Refining a minibinder against a VOC family protein

The target is a protein of the vicinal oxygen chelate (VOC) family from Chloroflexota. Its binding site spans two helical stretches and a neighboring loop and strand, presenting arginines, small hydrophobic patches and exposed backbone. The minibinder has 83 residues and meets this site with its strands and their connecting loops.

Target sequence: MNHLRGLTIATINMRQMVRFYNAVFDARLKATASIGGQQFYGGAIGALELTLCPNEIAGVAAQQNRQQLRFEVSDIERVMGRGLACHGSEVNPIDEYAGAKVASLADPDGNTIEFVQLLP

Starting binder sequence: MKTFISKGMTVELKKAKSGKVIFTIKDPKYPDYDNVVVVDPKKKEVVLHRITLDGEILPEGFDLSILKFSKEELIAMAKDFLA

Here is the predicted structure of the unmutated complex.
């Protein structure tokens, strides 16, 4: 059986992206490899390995992600506040329907992320 | 976005589409932390986040009294910023 092991996100705003992903996802990003003077960071979102790769290495031309993370959270108000506090921007404010609260942020590079809080 | 000095600290205000106002308060005595206050002026709710520069959230147990700003002052500043 195959398993999803990790996600790599290219970034042009490394310092802000590290701060955002640590605050919002508890990613615990730490400096890892350095290649050609370009610093990588590594951590995790839950069981998923997370790597932030400098775009000087990755060479991504897109202005935002072509995949979107969707993250289930226990306290969507707190998560949204942390994202706004750490260079994120509000895309869709919290709305409630179908037994869930849903909202979205853009990270510092403009990648959109969706959050879901299942209601009891 | 609005930035000013108050009570010896740098205060930056930013608004969200929802009408919440985010205060980032930098105390020069404690440069390793931001005190980030999210104010909902409609619900009169104020939530403090103490966040390191690397995005680590400091333990709970802090309240607004450490900021030298009252809840009422923060709500009033938020309403003025949105006006």
């Amino acid at each position: 059986m195959n398993h999803l092991r990790g996600l790599t996100i290219a970034t042009i705003n490394m310092r802000q992206m590290v701060r955002f992903y640590n605050a919002v996802f508890d990613a615990r990003l730490k400096a890892t490899a350095s290649i050609g003077g370009q610093q990588f960071y590594g951590g995790a979102i839950g069981a998923l390995e997370l790597t932030l790769c400098p775009n000087e290495i990755a060479g991504v031309a897109a202005q935002q992600n072509r995949q979107q993370l969707r993250f289930e959270v226990s306290d969507i108000e707190r998560v949204m506040g942390r994202g706004l506090a750490c260079h994120g921007s509000e895309v869709n404010p919290i709305d409630e329907y179908a037994g869930a609260k849903v909202a979205s942020l853009a990270d510092p590079d403009g990648n959109t992320i969706e959050f879901v809080q299942l209601l009891p | 976005m609005k930035t000013f000095i108050s009570k010896g600290m740098t205060v930056e205000l930013k608004k969200a589409k929802s009408g919440k106002v985010i205060f980032t308060i930098k105390d020069p005595k404690y440069p390793d932390y931001d005190n980030v206050v999210v104010v909902d002026p409609k619900k009169k709710e104020v939530v403090l986040h103490r966040i390191t520069l690397d995005g680590e959230i400091l333990p709970e147990g802090f309240d607004l009294s450490i900021l030298k700003f009252s809840k009422e002052e923060l709500i009033a500043m938020a309403k003025d910023f949105l006006a």

However plausible they look, all structures and binding effects described here are computed, not measured. Each step mutates the current lead, the best design up to that point, and is judged against it.

1. All told, the K20N/G55W variant is predicted to bind far more weakly, and no reliable pose emerges. Binder K20, on strand 3, forms a salt bridge with target E77 that neutral asparagine cannot keep. Binder G55, in a loop, makes a backbone-to-backbone hydrogen bond with target A23, a close approach that may leave no room for tryptophan. Either mutation could be responsible, and the starting design remains the current lead.

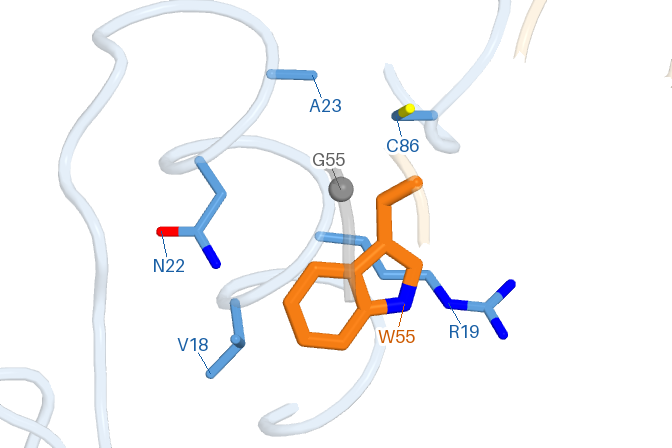
G55W near target V18, R19, N22, A23 and C86, with the old side chain in gray, the new one in orange and target residues in blue. Dashes in these pictures mark polar contacts in a single prediction; the text follows the consensus of the predictions, so the two can differ.

2. M9Q/G61S leaves the design a stronger binder in the prediction. Neither position, on binder strands 2 and 6 respectively, touches the target consistently before or after. Binder E60 does gain a salt bridge with target R82, perhaps because serine in place of the adjacent flexible glycine steadies the strand. The two mutations cannot be credited separately, and both enter the current lead.

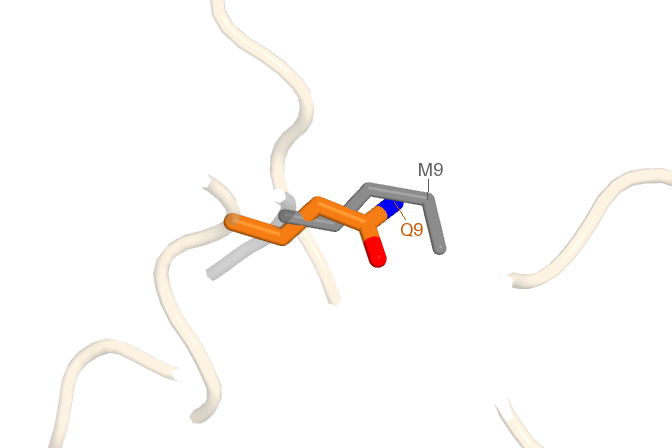
M9Q, with no target residue close enough to be drawn.

3. When I57T is modeled, the complex is greatly destabilized and has no dependable pose. In the current lead, this binder loop isoleucine rests against target A23 and R82. An arginine has a hydrocarbon stem beneath its charged tip, and the smaller, more polar threonine probably covers such a surface poorly. I57 stays.

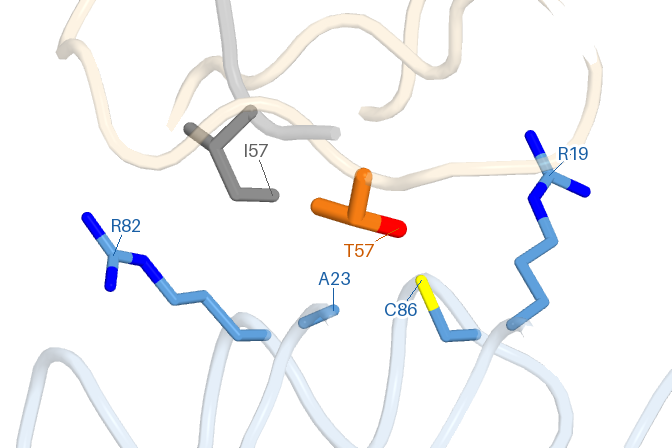
I57T laid onto the earlier design's pose, near target R19, A23, R82 and C86.

4. The takeaway for S18H is that predicted binding deteriorates sharply. Binder S18, in the loop after strand 2, hydrogen-bonds to target E90 through both its backbone and its hydroxyl, and lies against target P93. The histidine variant cannot be placed with confidence, which suggests that a ring does not fit where the short hydroxyl does. Serine is retained.

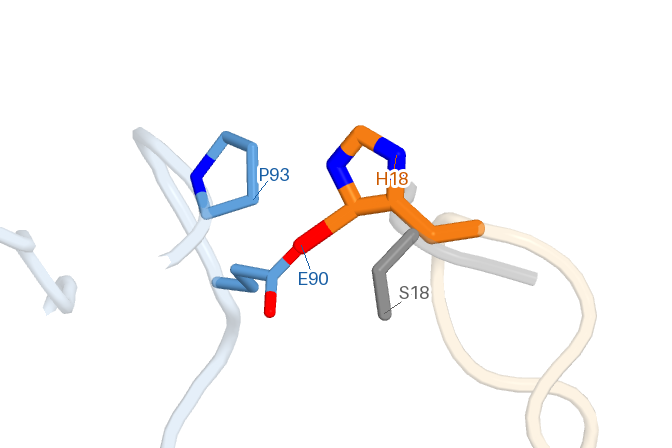
S18H beside target E90 and P93.

5. The model estimates that A16K/T52Y greatly diminishes binding, leaving the pose uncertain. Binder A16, on strand 2, nestles against target L84 and E90, while binder T52, on strand 5, hydrogen-bonds through its backbone to target R19. Both replacements add considerable bulk, so crowding at either place is plausible. The pair is discarded.

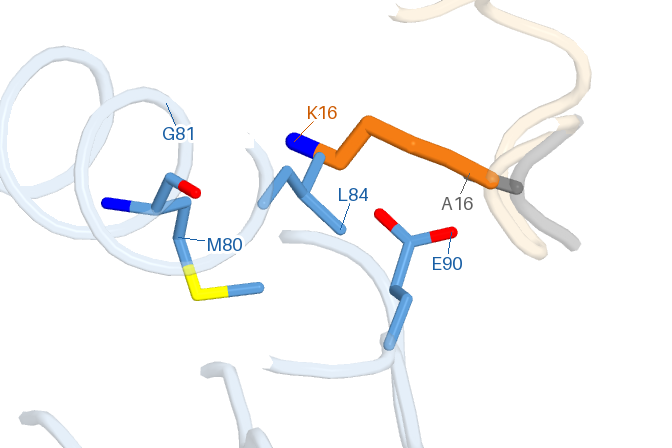
A16K laid onto the earlier design's pose, near target M80, G81, L84 and E90.

6. Overall, the K14R variant is expected to bind more strongly. In the current lead, the lysine on binder strand 2 only grazes target L84, H87 and G88. Arginine, with its longer reach and additional donors, hydrogen-bonds to the backbone of target L84 and G88. Elsewhere, binder H49 gains contact with target R82, while binder I22, I57 and E60 lose their links to target L84, A23 and R82, respectively. The gain may therefore reflect this wider adjustment as well as the new bonds. R14 joins the current lead.

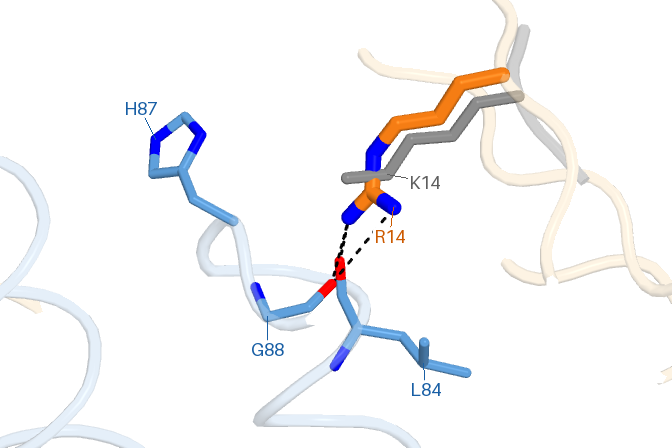
K14R beside target L84, H87 and G88.

7. N35D leaves the design an equally good binder, by prediction. Neither asparagine nor aspartate at this position on binder strand 4 makes lasting contact with the target, so the added charge apparently finds no partner. The current lead is unchanged.

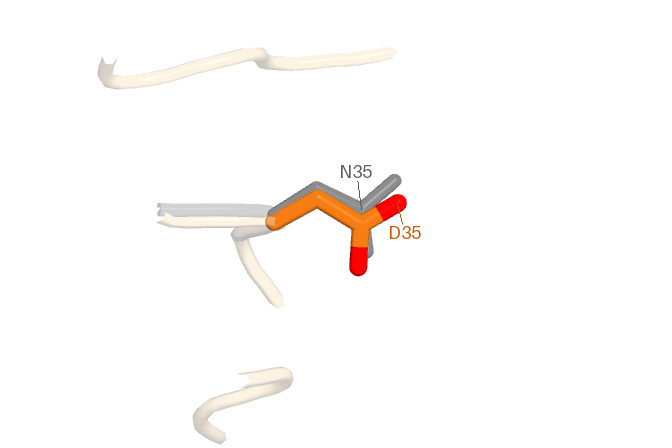
N35D, with no target residue near enough to show.

8. When K17Q is modeled, the complex is destabilized. The binder's loop lysine hydrogen-bonds to the backbone of target V91, whereas glutamine instead bonds through its own backbone to target E90. Losing a long, positive side chain next to an acidic target residue may account for the cost. K17 is kept.

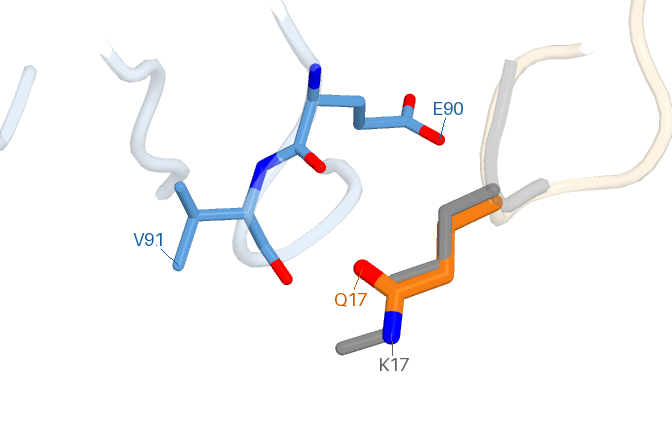
K17Q next to target E90 and V91.

9. For V37A, predicted binding holds steady. This position on binder strand 4 has no persistent target contact with either side chain. Binder I22 and I57 regain their contacts with target L84 and A23, but without evident benefit, and the mutation is not carried forward.

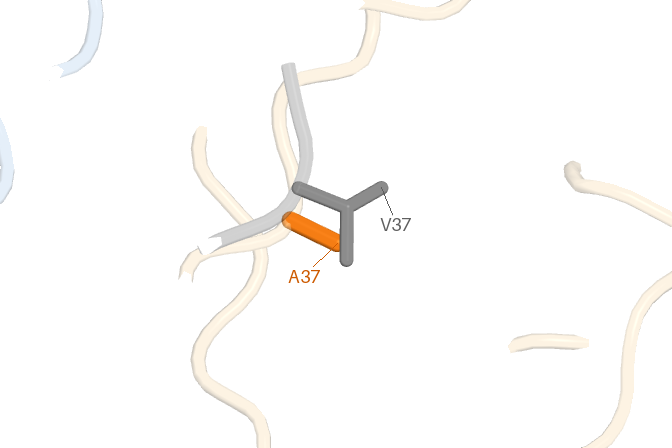
V37A, with no target residue within drawing range.

10. The model estimates that S18K weakens binding severely, and it yields no trustworthy pose. Lysine might seem a natural partner for target E90, but it gives up the serine's hydroxyl bond to that residue and its close fit against target P93. Together with S18H, this suggests that small size matters more in this binder loop than complementary charge. S18 stays.

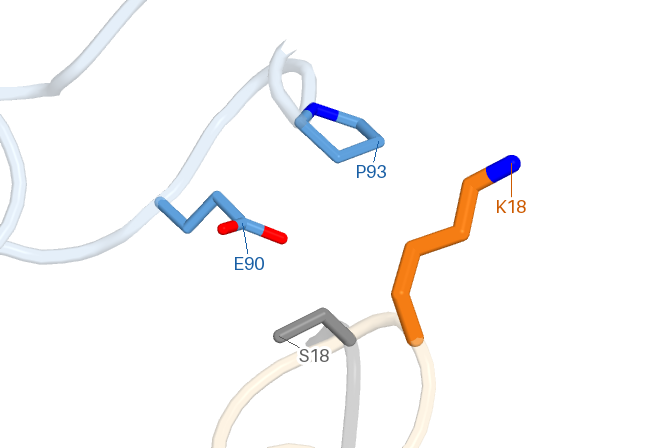
S18K beside target E90 and P93.

11. All told, the V36I variant is predicted to bind more weakly. On binder strand 4, valine and isoleucine both lie against target A85, so the contacts alone do not explain the loss. The extra carbon may strain an already close fit. The current lead keeps valine.

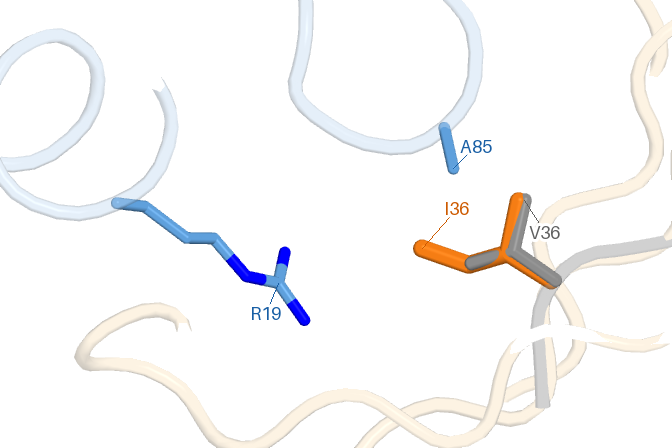
V36I near target R19 and A85.

12. A16E/D54N leaves the design a much weaker predicted binder, with no settled pose. Binder A16 touches target E90, so glutamate brings both bulk and a like charge to that spot. Binder D54, in a loop, bonds to target N22 through its backbone, which asparagine could also do. Suspicion thus falls on position 16, as a larger residue there also accompanies the loss in step 5, though neither step isolates it. Both mutations are dropped.

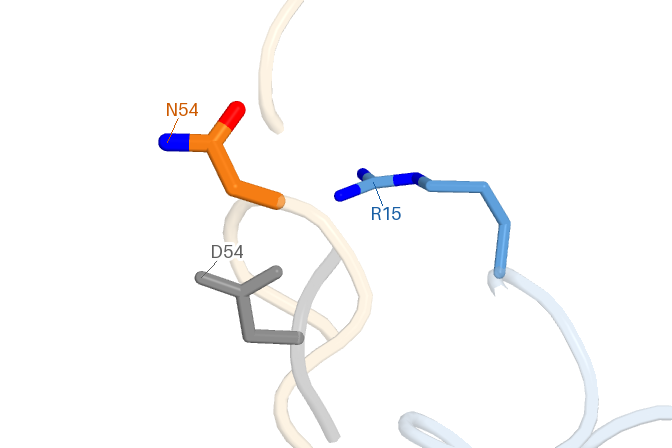
D54N laid onto the earlier design's pose, near target R15.

13. When P59Y is modeled, the complex is stabilized. Neither residue at this position on binder strand 6 makes steady target contact. However, the neighboring E60 gains packing and a salt bridge with target R78, and binder I22 returns to target L84, while binder I51 loses touch with target A85. Removing proline's backbone constraint may let the strand present E60 better. Y59 becomes part of the current lead.

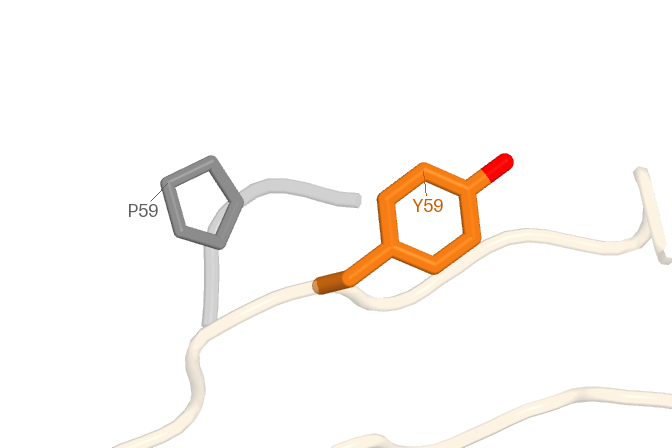
P59Y, with no target residue close enough to appear.

14. The takeaway for I51L is that computed binding holds steady. On binder strand 5, isoleucine touches target C86 and hydrogen-bonds through its backbone to target R19. Leucine touches both A85 and C86 but loses that bond, and the backbone bonds from binder T52 to target R19 and binder G55 to target A23 also disappear. Broader packing may offset these losses. The current lead keeps I51.

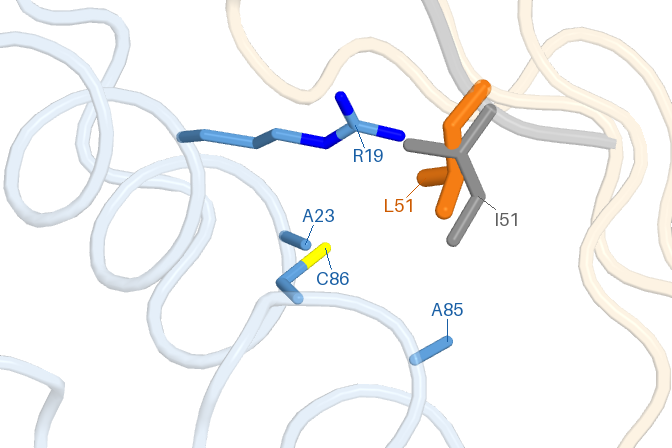
I51L among target R19, A23, A85 and C86.

15. The model estimates that N35D/F62E diminishes binding. The binder adopts a different pose, in which its D35 forms a salt bridge with target R19. Binder position 62, in a loop, has no stable target contact before or after. Since N35D alone is neutral in step 7, F62E is the likelier cause, perhaps by disturbing the binder's own packing, although the current lead has changed since then. A new salt bridge does not guarantee a better interface, and the pair is rejected.

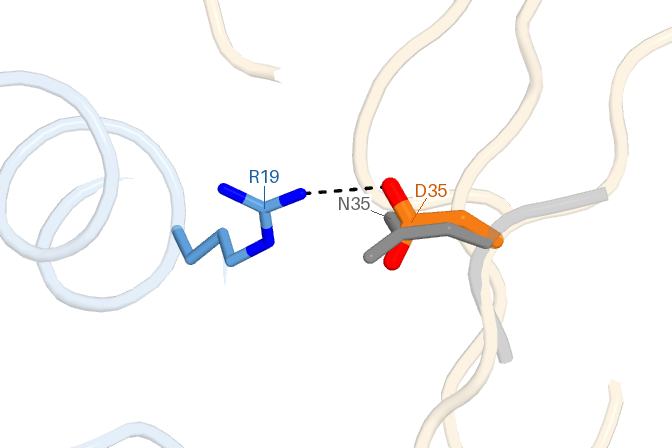
N35D near target R19, with the old binder laid onto the new pose.

16. On balance, the D54L variant is predicted to bind no differently. Leucine preserves this binder loop's backbone hydrogen bond to target N22, and binder I51 gains contact with target A85. A bond made by the main chain can evidently survive a drastic change of side chain, which supports the reading of step 12. The current lead retains D54.

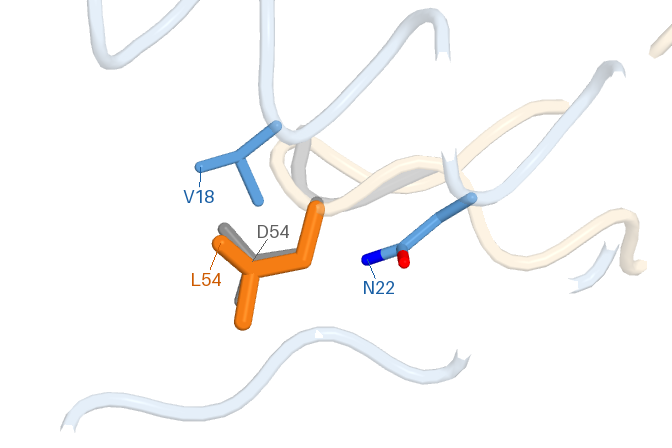
D54L beside target V18 and N22.

17. R14A leaves the design about as good a binder in the model. Alanine on binder strand 2 gives up the hydrogen bonds to the backbone of target L84 and G88, and binder I51 loses its backbone bond to target R19. This qualifies step 6: arginine is favored over lysine there, yet its bonds appear dispensable in the current lead. The contacts do not resolve why, and R14 stays.

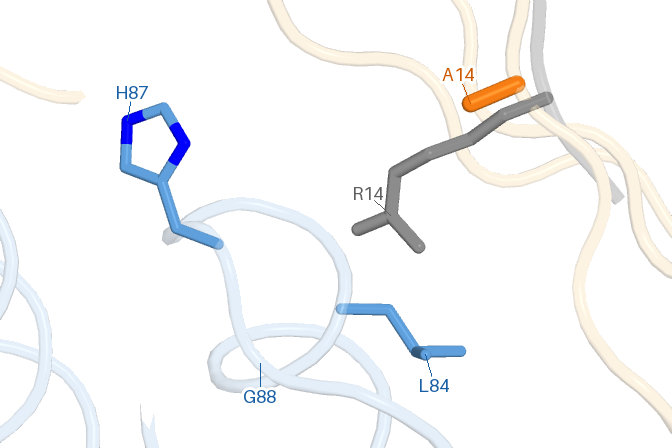
R14A beside target L84, H87 and G88.

The best design overall is that of step 13, carrying M9Q/K14R/P59Y/G61S. It is predicted to bind far more strongly than the starting design, with a confidently modeled interface.

Final binder sequence: MKTFISKGQTVELRKAKSGKVIFTIKDPKYPDYDNVVVVDPKKKEVVLHRITLDGEILYESFDLSILKFSKEELIAMAKDFLA

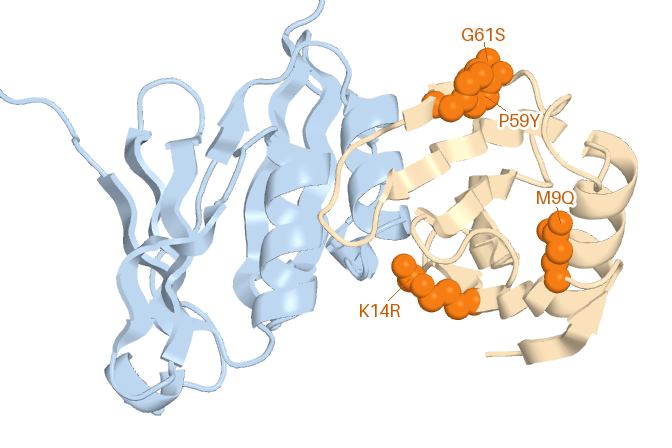
The whole final complex, with the target in pale blue, the binder in pale orange and side chains that differ from the start as orange spheres.

The predictions favor a binder that fits closely around target E90. That means serine at binder position 18 in preference to histidine or lysine, lysine at 17 in preference to glutamine, and probably a residue as small as alanine at 16. Along the target's helical surface, they favor well-matched hydrophobic side chains: binder V36 on target A85, I57 on target R82, and isoleucine or leucine at 51 on target C86. Binder I22 and H49 complete this packing, though neither is varied here.

The target's arginines are met by acids, with binder D34 at target R19 and binder E60 at target R78 and R82. Improvements in the model accompany mutations on either side of E60, so positions that never touch the target deserve attention too. Binder residues 51, 52, 54 and 55 hold target R19, N22 and A23 through backbone hydrogen bonds; position 54 accepts leucine, while 52 and 55 are most safely left as threonine and glycine. At binder position 14, arginine or alanine serves. Above all, the predictions argue against adding bulk at snug contacts, even with an attractive charge, and against trading the hydrophobic cover at binder position 57 for a smaller, polar side chain.